Side-chain replacements in a minibinder against a DUF2489 domain protein

The binder covers a mostly helical surface of the DUF2489 domain-containing protein from Granulicella pectinivorans. The surface has a patch of nonpolar side chains, with charged and polar residues around it. The binder is an 87-residue miniprotein made of helices and a pair of strands.

Target sequence: MKEQRIQAMVQEITAASIAGQLGSVETCFILWPLILQTTRPIAPEDKALVGTVINETSHLPVGRLKDDWHPDFVGPKLAELYRYEIQIREDVKHLCERLQQQFATDMEKA

Starting binder sequence: PLLSKEDVKYVLELADELDYDEVVEEIMKRKNISEEEAEEILEAFIDSGAVRSFRGRLVGGYGENIEEAINQVISYLKKHKPHLLEN

Predicted complex (target, then binder):
């Protein structure tokens, strides 16, 4: 994936997450492949936060997956997801703010 | 329109470079099918979790192994939408 595309997507995703338009867990799932592909230096602790969120929620119906789950199973898993979302929301918001700064300027100024 | 394993790989590779509408058009061309049929296919990839979607943008599977992503899609299709999968 081209770095210019990665930059545009990171800016859109982080802005939506800060505004409350995208869930914090789902934010991490979408950001992860972008963080892995970017040529920009990403702080090890930021990468670790995203990786931890994914690992803790990989068994849950994040984003669109909830729509395809059987009704008998999805309810309890959504409740688990929501509880975790609350735990990490502030940390993910701060992560998004840091990433906005990291991706805000063209590399010509960095 | 039945998907082969090669078709699954093709769509996964497109999702790293193209947006939603562009991938729909490429599926239409490759399989010679309608927009509605191509949208059903792409929605299944997204529902499988192998492709993420955000405001018309796509991000391919986050695994380091495209074979793992292919298997994820095929497993989903076998369980939920077997009519899309080639025998």
């Amino acid at each position: 994936m081209k770095e210019q595309r990665i930059q545009a997507m990171v800016q859109e995703i982080t802005a939506a997450s800060i505004a409350g338009q995208l869930g914090s867990v789902e934010t991490c799932f979408i950001l992860w492949p972008l963080i892995l592909q970017t040529t920009r230096p990403i702080a090890p602790e930021d990468k670790a936060l995203v990786g931890t969120v994914i690992n803790e929620t990989s068994h849950l119906p994040v984003g669109r997956l909830k729509d395809d789950w059987h009704p008998d199973f999805v309810g309890p898993k959504l409740a688990e997801l929501y509880r975790y979302e609350i735990q990490i929301r502030e940390d993910v918001k701060h992560l998004c703010e840091r990433l906005q700064q990291q991706f805000a300027t063209d590399m010509e100024k960095a | 329109p039945l998907l082969s394993k090669e078709d699954v790989k093709y769509v996964l590779e497109l999702a790293d470079e193209l947006d939603y509408d562009e991938v729909v058009e490429e599926i239409m061309k490759r399989k010679n099918i309608s927009e509605e049929e191509a949208e059903e296919i792409l929605e299944a990839f997204i529902d499988s979790g192998a492709v993420r979607s955000f405001r018309g943008r796509l991000v391919g599977g986050y695994g380091e192994n495209i074979e793992e992503a292919i298997n994820q899609v095929i497993s989903y299709l076998k369980k939920h939408k077997p009519h899309l999968l080639e025998n």

Every structure here is a model, and every change in binding is predicted rather than measured. Each mutant is compared with the parent, meaning the best design up to that point. Replacements are always in the binder, and the residues they contact belong to the target.

The first mutant has histidine in place of Ile46, in helix 3, and computed binding goes down. Isoleucine rests against the target's Arg64. Histidine keeps that contact and adds a hydrogen bond, while elsewhere the binder's Arg57 no longer lies against Glu12. The new bond may be poor compensation for losing a nonpolar neighbour for the arginine's carbon chain.

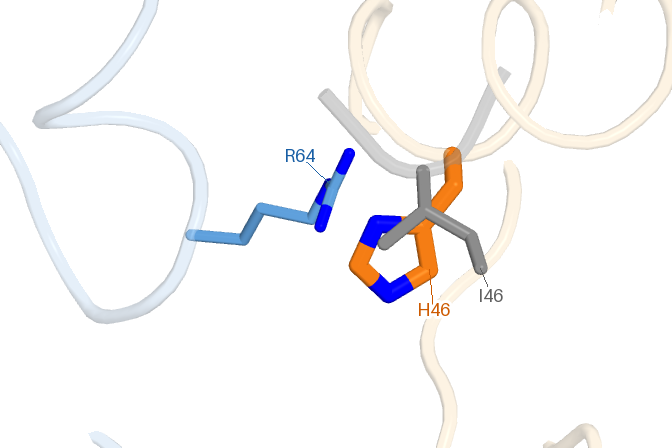
Histidine in place of Ile46 beside the target's Arg64, with the old side chain gray, the new one orange and target residues blue. Only one of the repeated predictions is pictured each time, with dashes for its possible hydrogen bonds; the text counts only contacts that most of the models share.

With asparagine in place of both Asp19, in a loop, and Glu43, in helix 3, computed binding stays about level. Asp19 forms a salt bridge with the target's Arg5, and Asn19 retains a hydrogen bond there. Glu43 pairs with Arg64, whereas Asn43 has no lasting contact. The two charges appear dispensable, perhaps because Arg5 still has a polar partner and Arg64 still has the binder's Asp47.

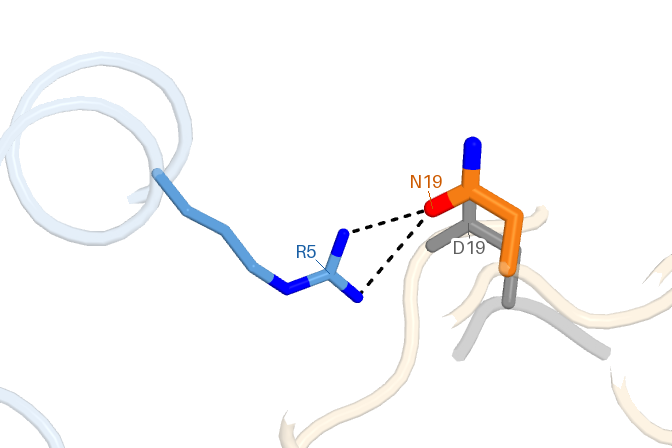
Asparagine in place of Asp19, with the target's Arg5.

Phenylalanine in place of Arg57, on strand 2, leaves the modelled interface about as good as the parent's. The arginine lies against the target's Met9 and Glu12 and forms a salt bridge with the latter, but it also sits near the like charge of Arg5. The ring keeps the packing and gives up both charge interactions. The binder's Arg55 now pairs with Glu12 and its Val59 reaches Ile30, so the gains and losses may cancel.

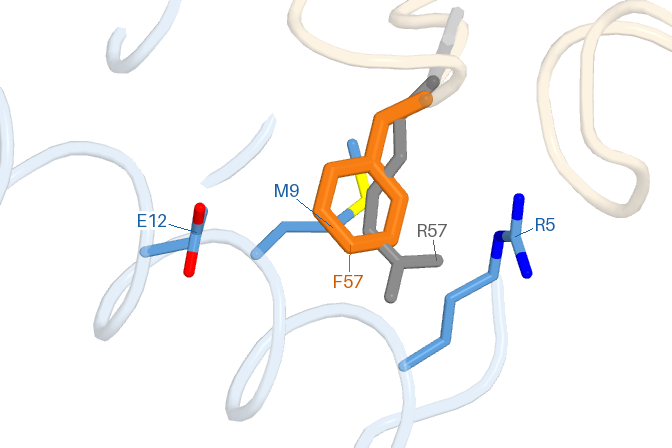
Phenylalanine in place of Arg57, with the target's Arg5, Met9 and Glu12.

Histidine in place of Arg57 also makes little difference to computed binding. It touches the target's Met9 and hydrogen-bonds to Glu12. A weaker polar link, with no charge clash at Arg5, seems to serve as well as the salt bridge.

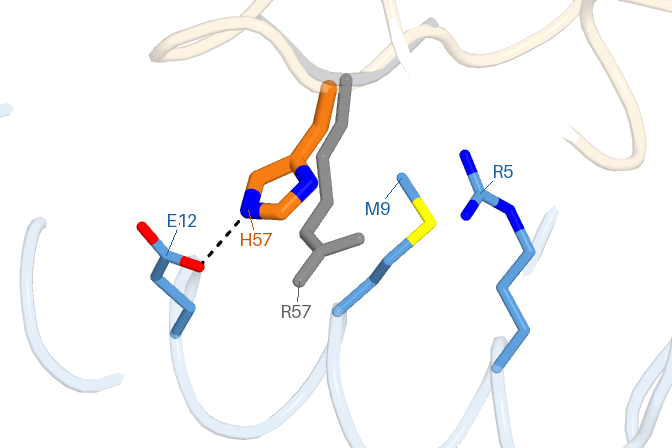
Histidine in place of Arg57, with the target's Arg5, Met9 and Glu12.

The next mutant combines methionine in place of Ser53, on strand 1, with lysine in place of Arg57. Computed binding holds steady. Position 53 stays marginal, grazing the target's Ile30 as serine and Arg64 as methionine. Lysine keeps only the contact with Met9. That contact is common to arginine, phenylalanine, histidine and lysine here, which suggests that covering the methionine matters more than pairing with Glu12.

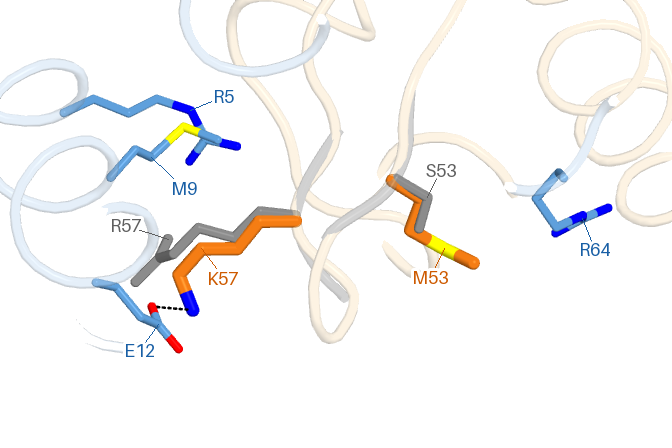
Lysine in place of Arg57 and methionine in place of Ser53, with the target's Arg5, Met9, Glu12 and Arg64.

Aspartate in place of Glu17, in helix 1, leaves computed binding essentially unchanged. Both acids only brush the target's Arg5, so shortening the side chain has little to disturb.

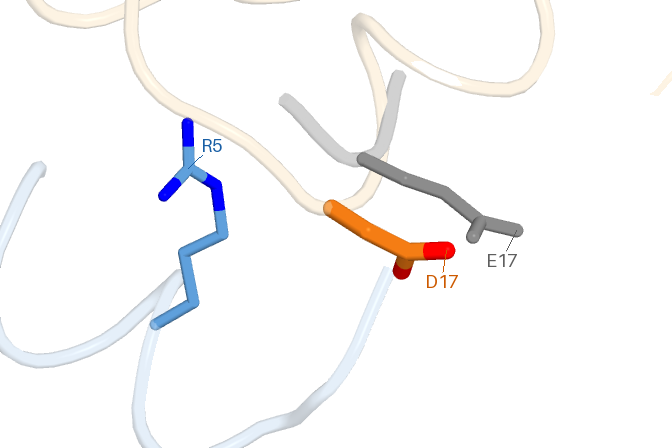
Aspartate in place of Glu17, with the target's Arg5.

With methionine in place of Pro1, at the amino terminus, and phenylalanine in place of Leu58, on strand 2, the modelled interface deteriorates. Position 1 stays clear of the target, and either side chain at 58 only skims Met1, Arg5 and Met9. Nearby, the binder's Val59 gains Ile30, while Arg57 shifts away from Arg5 and loses its packing against Glu12. The larger ring may be displacing the strand, though the two replacements cannot be separated.

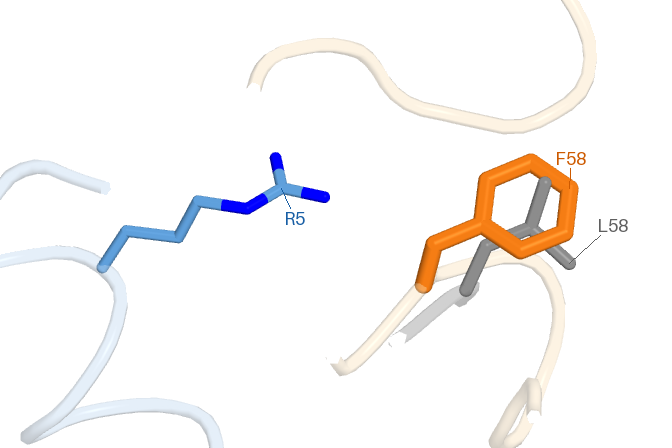
Phenylalanine in place of Leu58, with the target's Arg5.

Tryptophan in place of Asp19 sends computed binding down. The parent has a salt bridge from here to the target's Arg5, but the mutant cannot be placed reliably on the target, so its contacts are unknown. Since asparagine is tolerated, bulk or the loss of a small polar partner is a likelier cause than loss of charge alone.

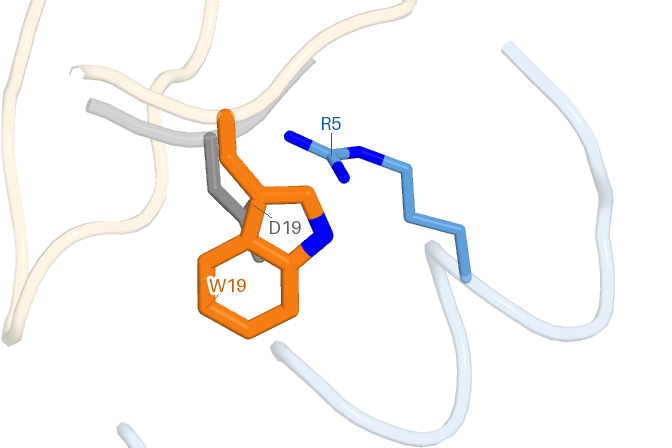
Tryptophan in place of Asp19, with the target's Arg5.

For glutamate in place of Asp47, in helix 3, computed binding is much the same. The longer acid keeps the salt bridge to the target's Arg64 and no longer sits close to the negative Asp68. Relieving that apparent repulsion brings no clear benefit.

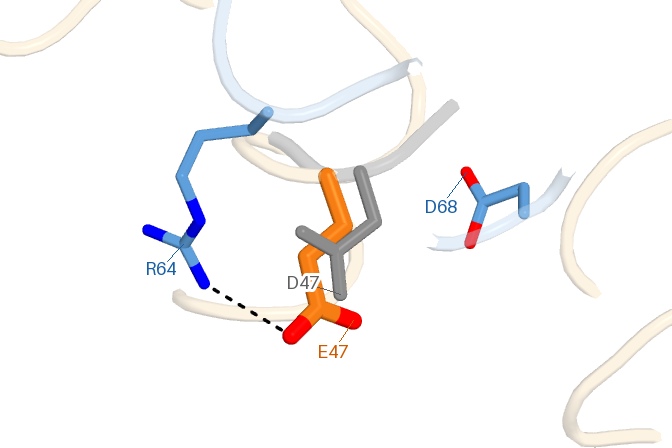
Glutamate in place of Asp47, with the target's Arg64 and Asp68.

The modelled interface is about equally good with tryptophan in place of Tyr76, in helix 4. Either ring makes only glancing contact with the target's Asp68, and the larger one finds nothing more to cover.

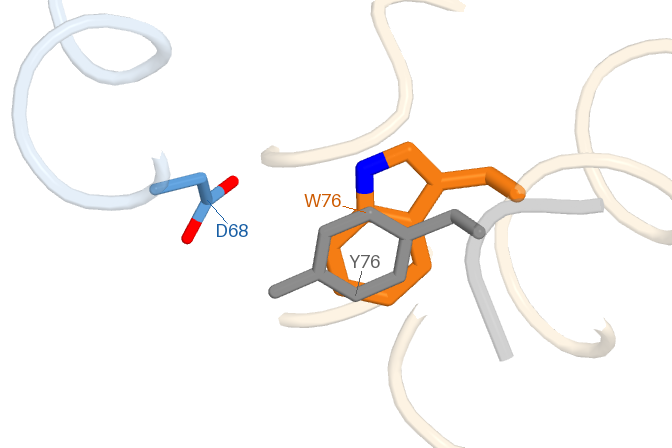
Tryptophan in place of Tyr76, with the target's Asp68.

Leucine in place of Arg57, together with arginine in place of Leu58, makes computed binding go down sharply. In the parent these residues lie by the target's Met1, Arg5, Met9 and Glu12; the mutant has no dependable bound arrangement. Position 57 has accepted varied side chains, so suspicion falls on position 58, where a positive charge would be near Arg5. The pair alone cannot establish this.

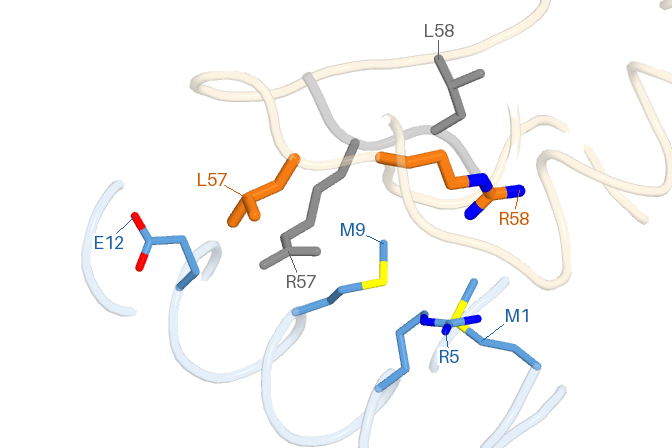
Leucine in place of Arg57 and arginine in place of Leu58, with the target's Met1, Arg5, Met9 and Glu12.

With asparagine in place of Asp16, in helix 1, computed binding goes up. The aspartate hardly reaches the target's Met1 and Arg5, whereas the asparagine settles against Met1. A neutral amide is less costly to shield from water than a carboxylate, which may let it approach the methionine. This mutant becomes the parent.

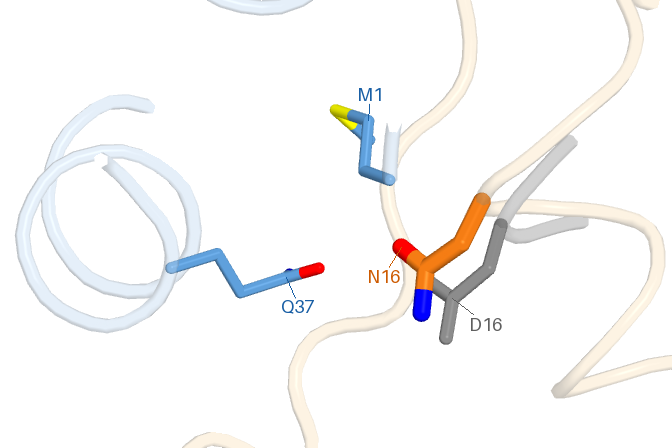
Asparagine in place of Asp16, with the target's Met1 and Gln37.

Glutamine in place of Asp47 and asparagine in place of Leu58 together make the modelled interface deteriorate. The salt bridge to the target's Arg64 is lost, and glutamine has only faint contact with Arg64, Leu65 and Asp68. In the current parent, the backbone at 58 hydrogen-bonds to Arg5, and this bond survives. Glutamate's earlier performance fits a preference for an acid at 47, but removing the leucine could also account for the decline.

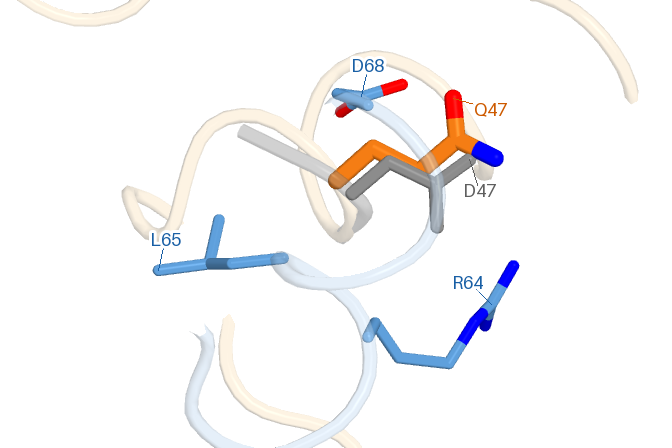
Glutamine in place of Asp47, with the target's Arg64, Leu65 and Asp68.

Glutamine in place of Arg52, on strand 1, improves the modelled interface. Both side chains lie against the target's Phe29 and Ile30, but glutamine brings no charge to this nonpolar patch. Hydrogen bonds to Gln37 also appear, from the binder's Asn16 and from the backbone of Gly60. The shorter, neutral residue may allow the whole binder to seat more closely. Gln52 is carried forward with Asn16.

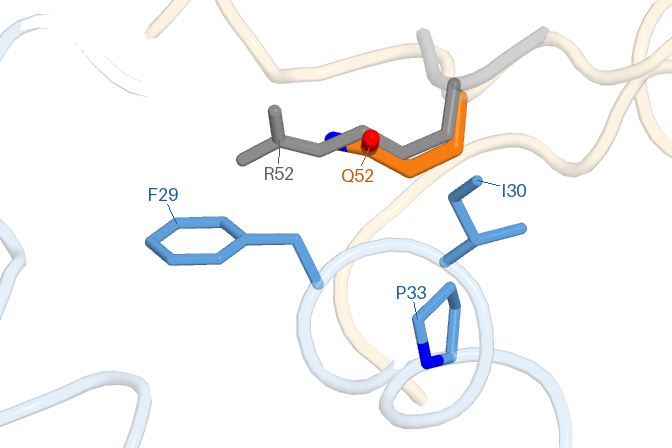
Glutamine in place of Arg52, with the target's Phe29, Ile30 and Pro33.

The next mutant has aspartate in place of Glu17 and methionine in place of Phe54, on strand 1. Computed binding goes down steeply. Position 17 remains at the fringe of the target's Arg5. The phenylalanine ring fits among Glu12, Ile13, Ala16, Leu22 and Ile30, and methionine retains only Ile13 and Leu22. The binder's Arg57 also loses its packing against Glu12. Asp17 alone was neutral in an earlier parent, so the probable cause is that a narrow, flexible chain cannot fill the space of the ring.

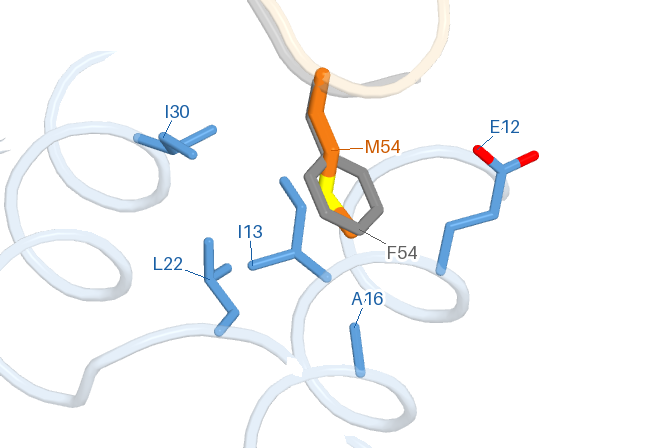
Methionine in place of Phe54, with the target's Glu12, Ile13, Ala16, Leu22 and Ile30.

With threonine in place of Leu58 as the only replacement, the modelled interface deteriorates greatly. The backbone bond to the target's Arg5 persists, but contacts shift around it. The binder's Asn16 loses its bond to Gln37, Arg57 its packing against Glu12, and Val59 its contact with Pro33. New contacts form from Ile46 to Arg64, Val59 to Ile30 and Glu64 to Leu36, evidently without making up the loss. Leucine may hold the strand in position within the binder, which would fit the decline in every mutant lacking it.

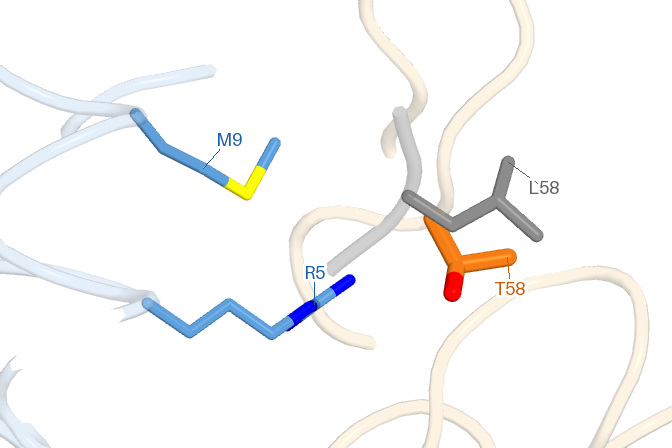
Threonine in place of Leu58, with the target's Arg5 and Met9.

Serine in place of Gly60, on strand 2, and threonine in place of Tyr62, in the following loop, make computed binding go up. Serine preserves the backbone hydrogen bond to the target's Gln37. The tyrosine rests against Trp32, while threonine makes no persistent contact. These contacts do not explain the gain. Serine might steady the strand by being less flexible than glycine, but neither replacement is tested alone. Both enter the parent.

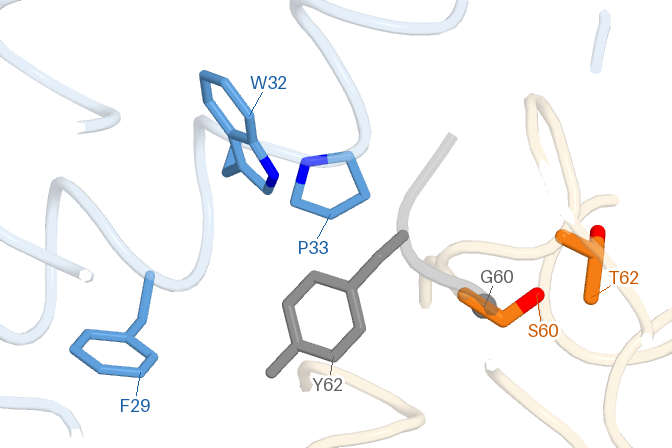
Serine in place of Gly60 and threonine in place of Tyr62, with the target's Phe29, Trp32 and Pro33.

With proline in place of both Val59, on strand 2, and Tyr76, in helix 4, computed binding goes down a long way. Valine contacts the target's Met1, Met9, Pro33 and Leu34, and proline keeps all but Met1. Position 76 loses its slight touch on Asp68. The binder's Leu58 also loses its backbone bond to Arg5, and Arg57 its packing against Glu12. Proline lacks an amide hydrogen and restricts the backbone, so it could distort the strand, the helix or both.

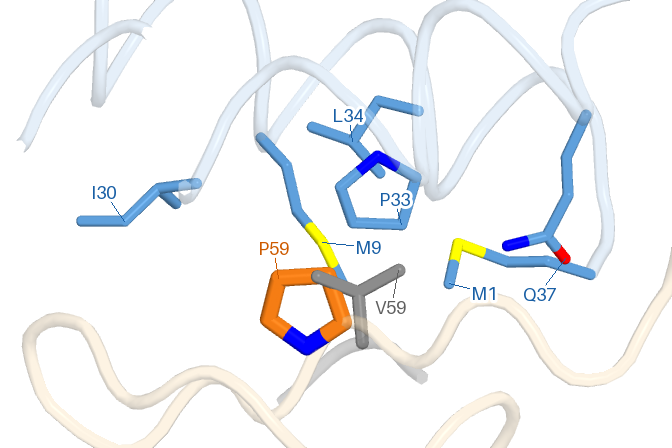
Proline in place of Val59, with the target's Met1, Met9, Ile30, Pro33, Leu34 and Gln37.

The best design overall carries Asn16, Gln52, Ser60 and Thr62. Its computed binding is far above that of the starting design, and its interface is predicted with confidence.

Final binder sequence: PLLSKEDVKYVLELANELDYDEVVEEIMKRKNISEEEAEEILEAFIDSGAVQSFRGRLVSGTGENIEEAINQVISYLKKHKPHLLEN

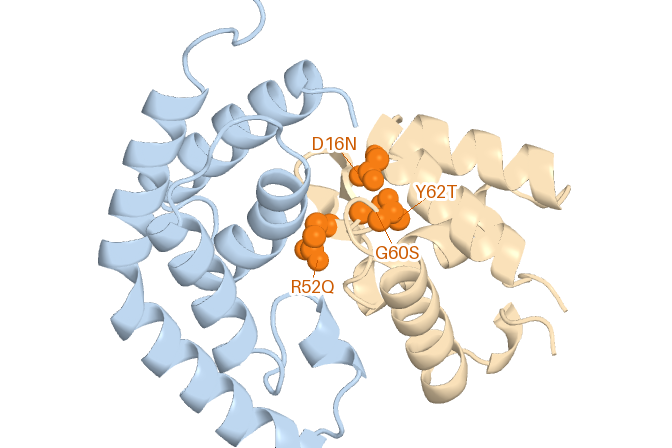
The whole final complex, with the target pale blue, the binder pale orange and the side chains that differ from the start shown as orange spheres.

The predictions favor a binder that covers this target's nonpolar patch from its strands. The binder's Phe54 supplies a broad ring among the target's Ile13, Ala16, Leu22 and Ile30, and Val59 supplies a compact nonpolar group against Met1, Met9, Pro33 and Leu34. Leucine is preferred at 58, although its direct bond to the target comes from the backbone. Position 57 accepts several side chains that cover Met9. Neutral amides do better than the original charged residues at 16, beside the target's Met1 and Gln37, and at 52, over Phe29 and Ile30. Serine at 60 and threonine at 62 are favored as a pair.

Around the patch, the models favor a small polar residue at binder position 19 for the target's Arg5, and isoleucine over histidine at 46, facing Arg64. An acid at 47 is the safer partner for Arg64, while the salt bridges from 19, 43 and 57 appear replaceable. The changes to avoid, on these predictions, are tryptophan at 19, loss of the ring at 54, replacement of Leu58, and prolines at 59 and 76, which are tested only together.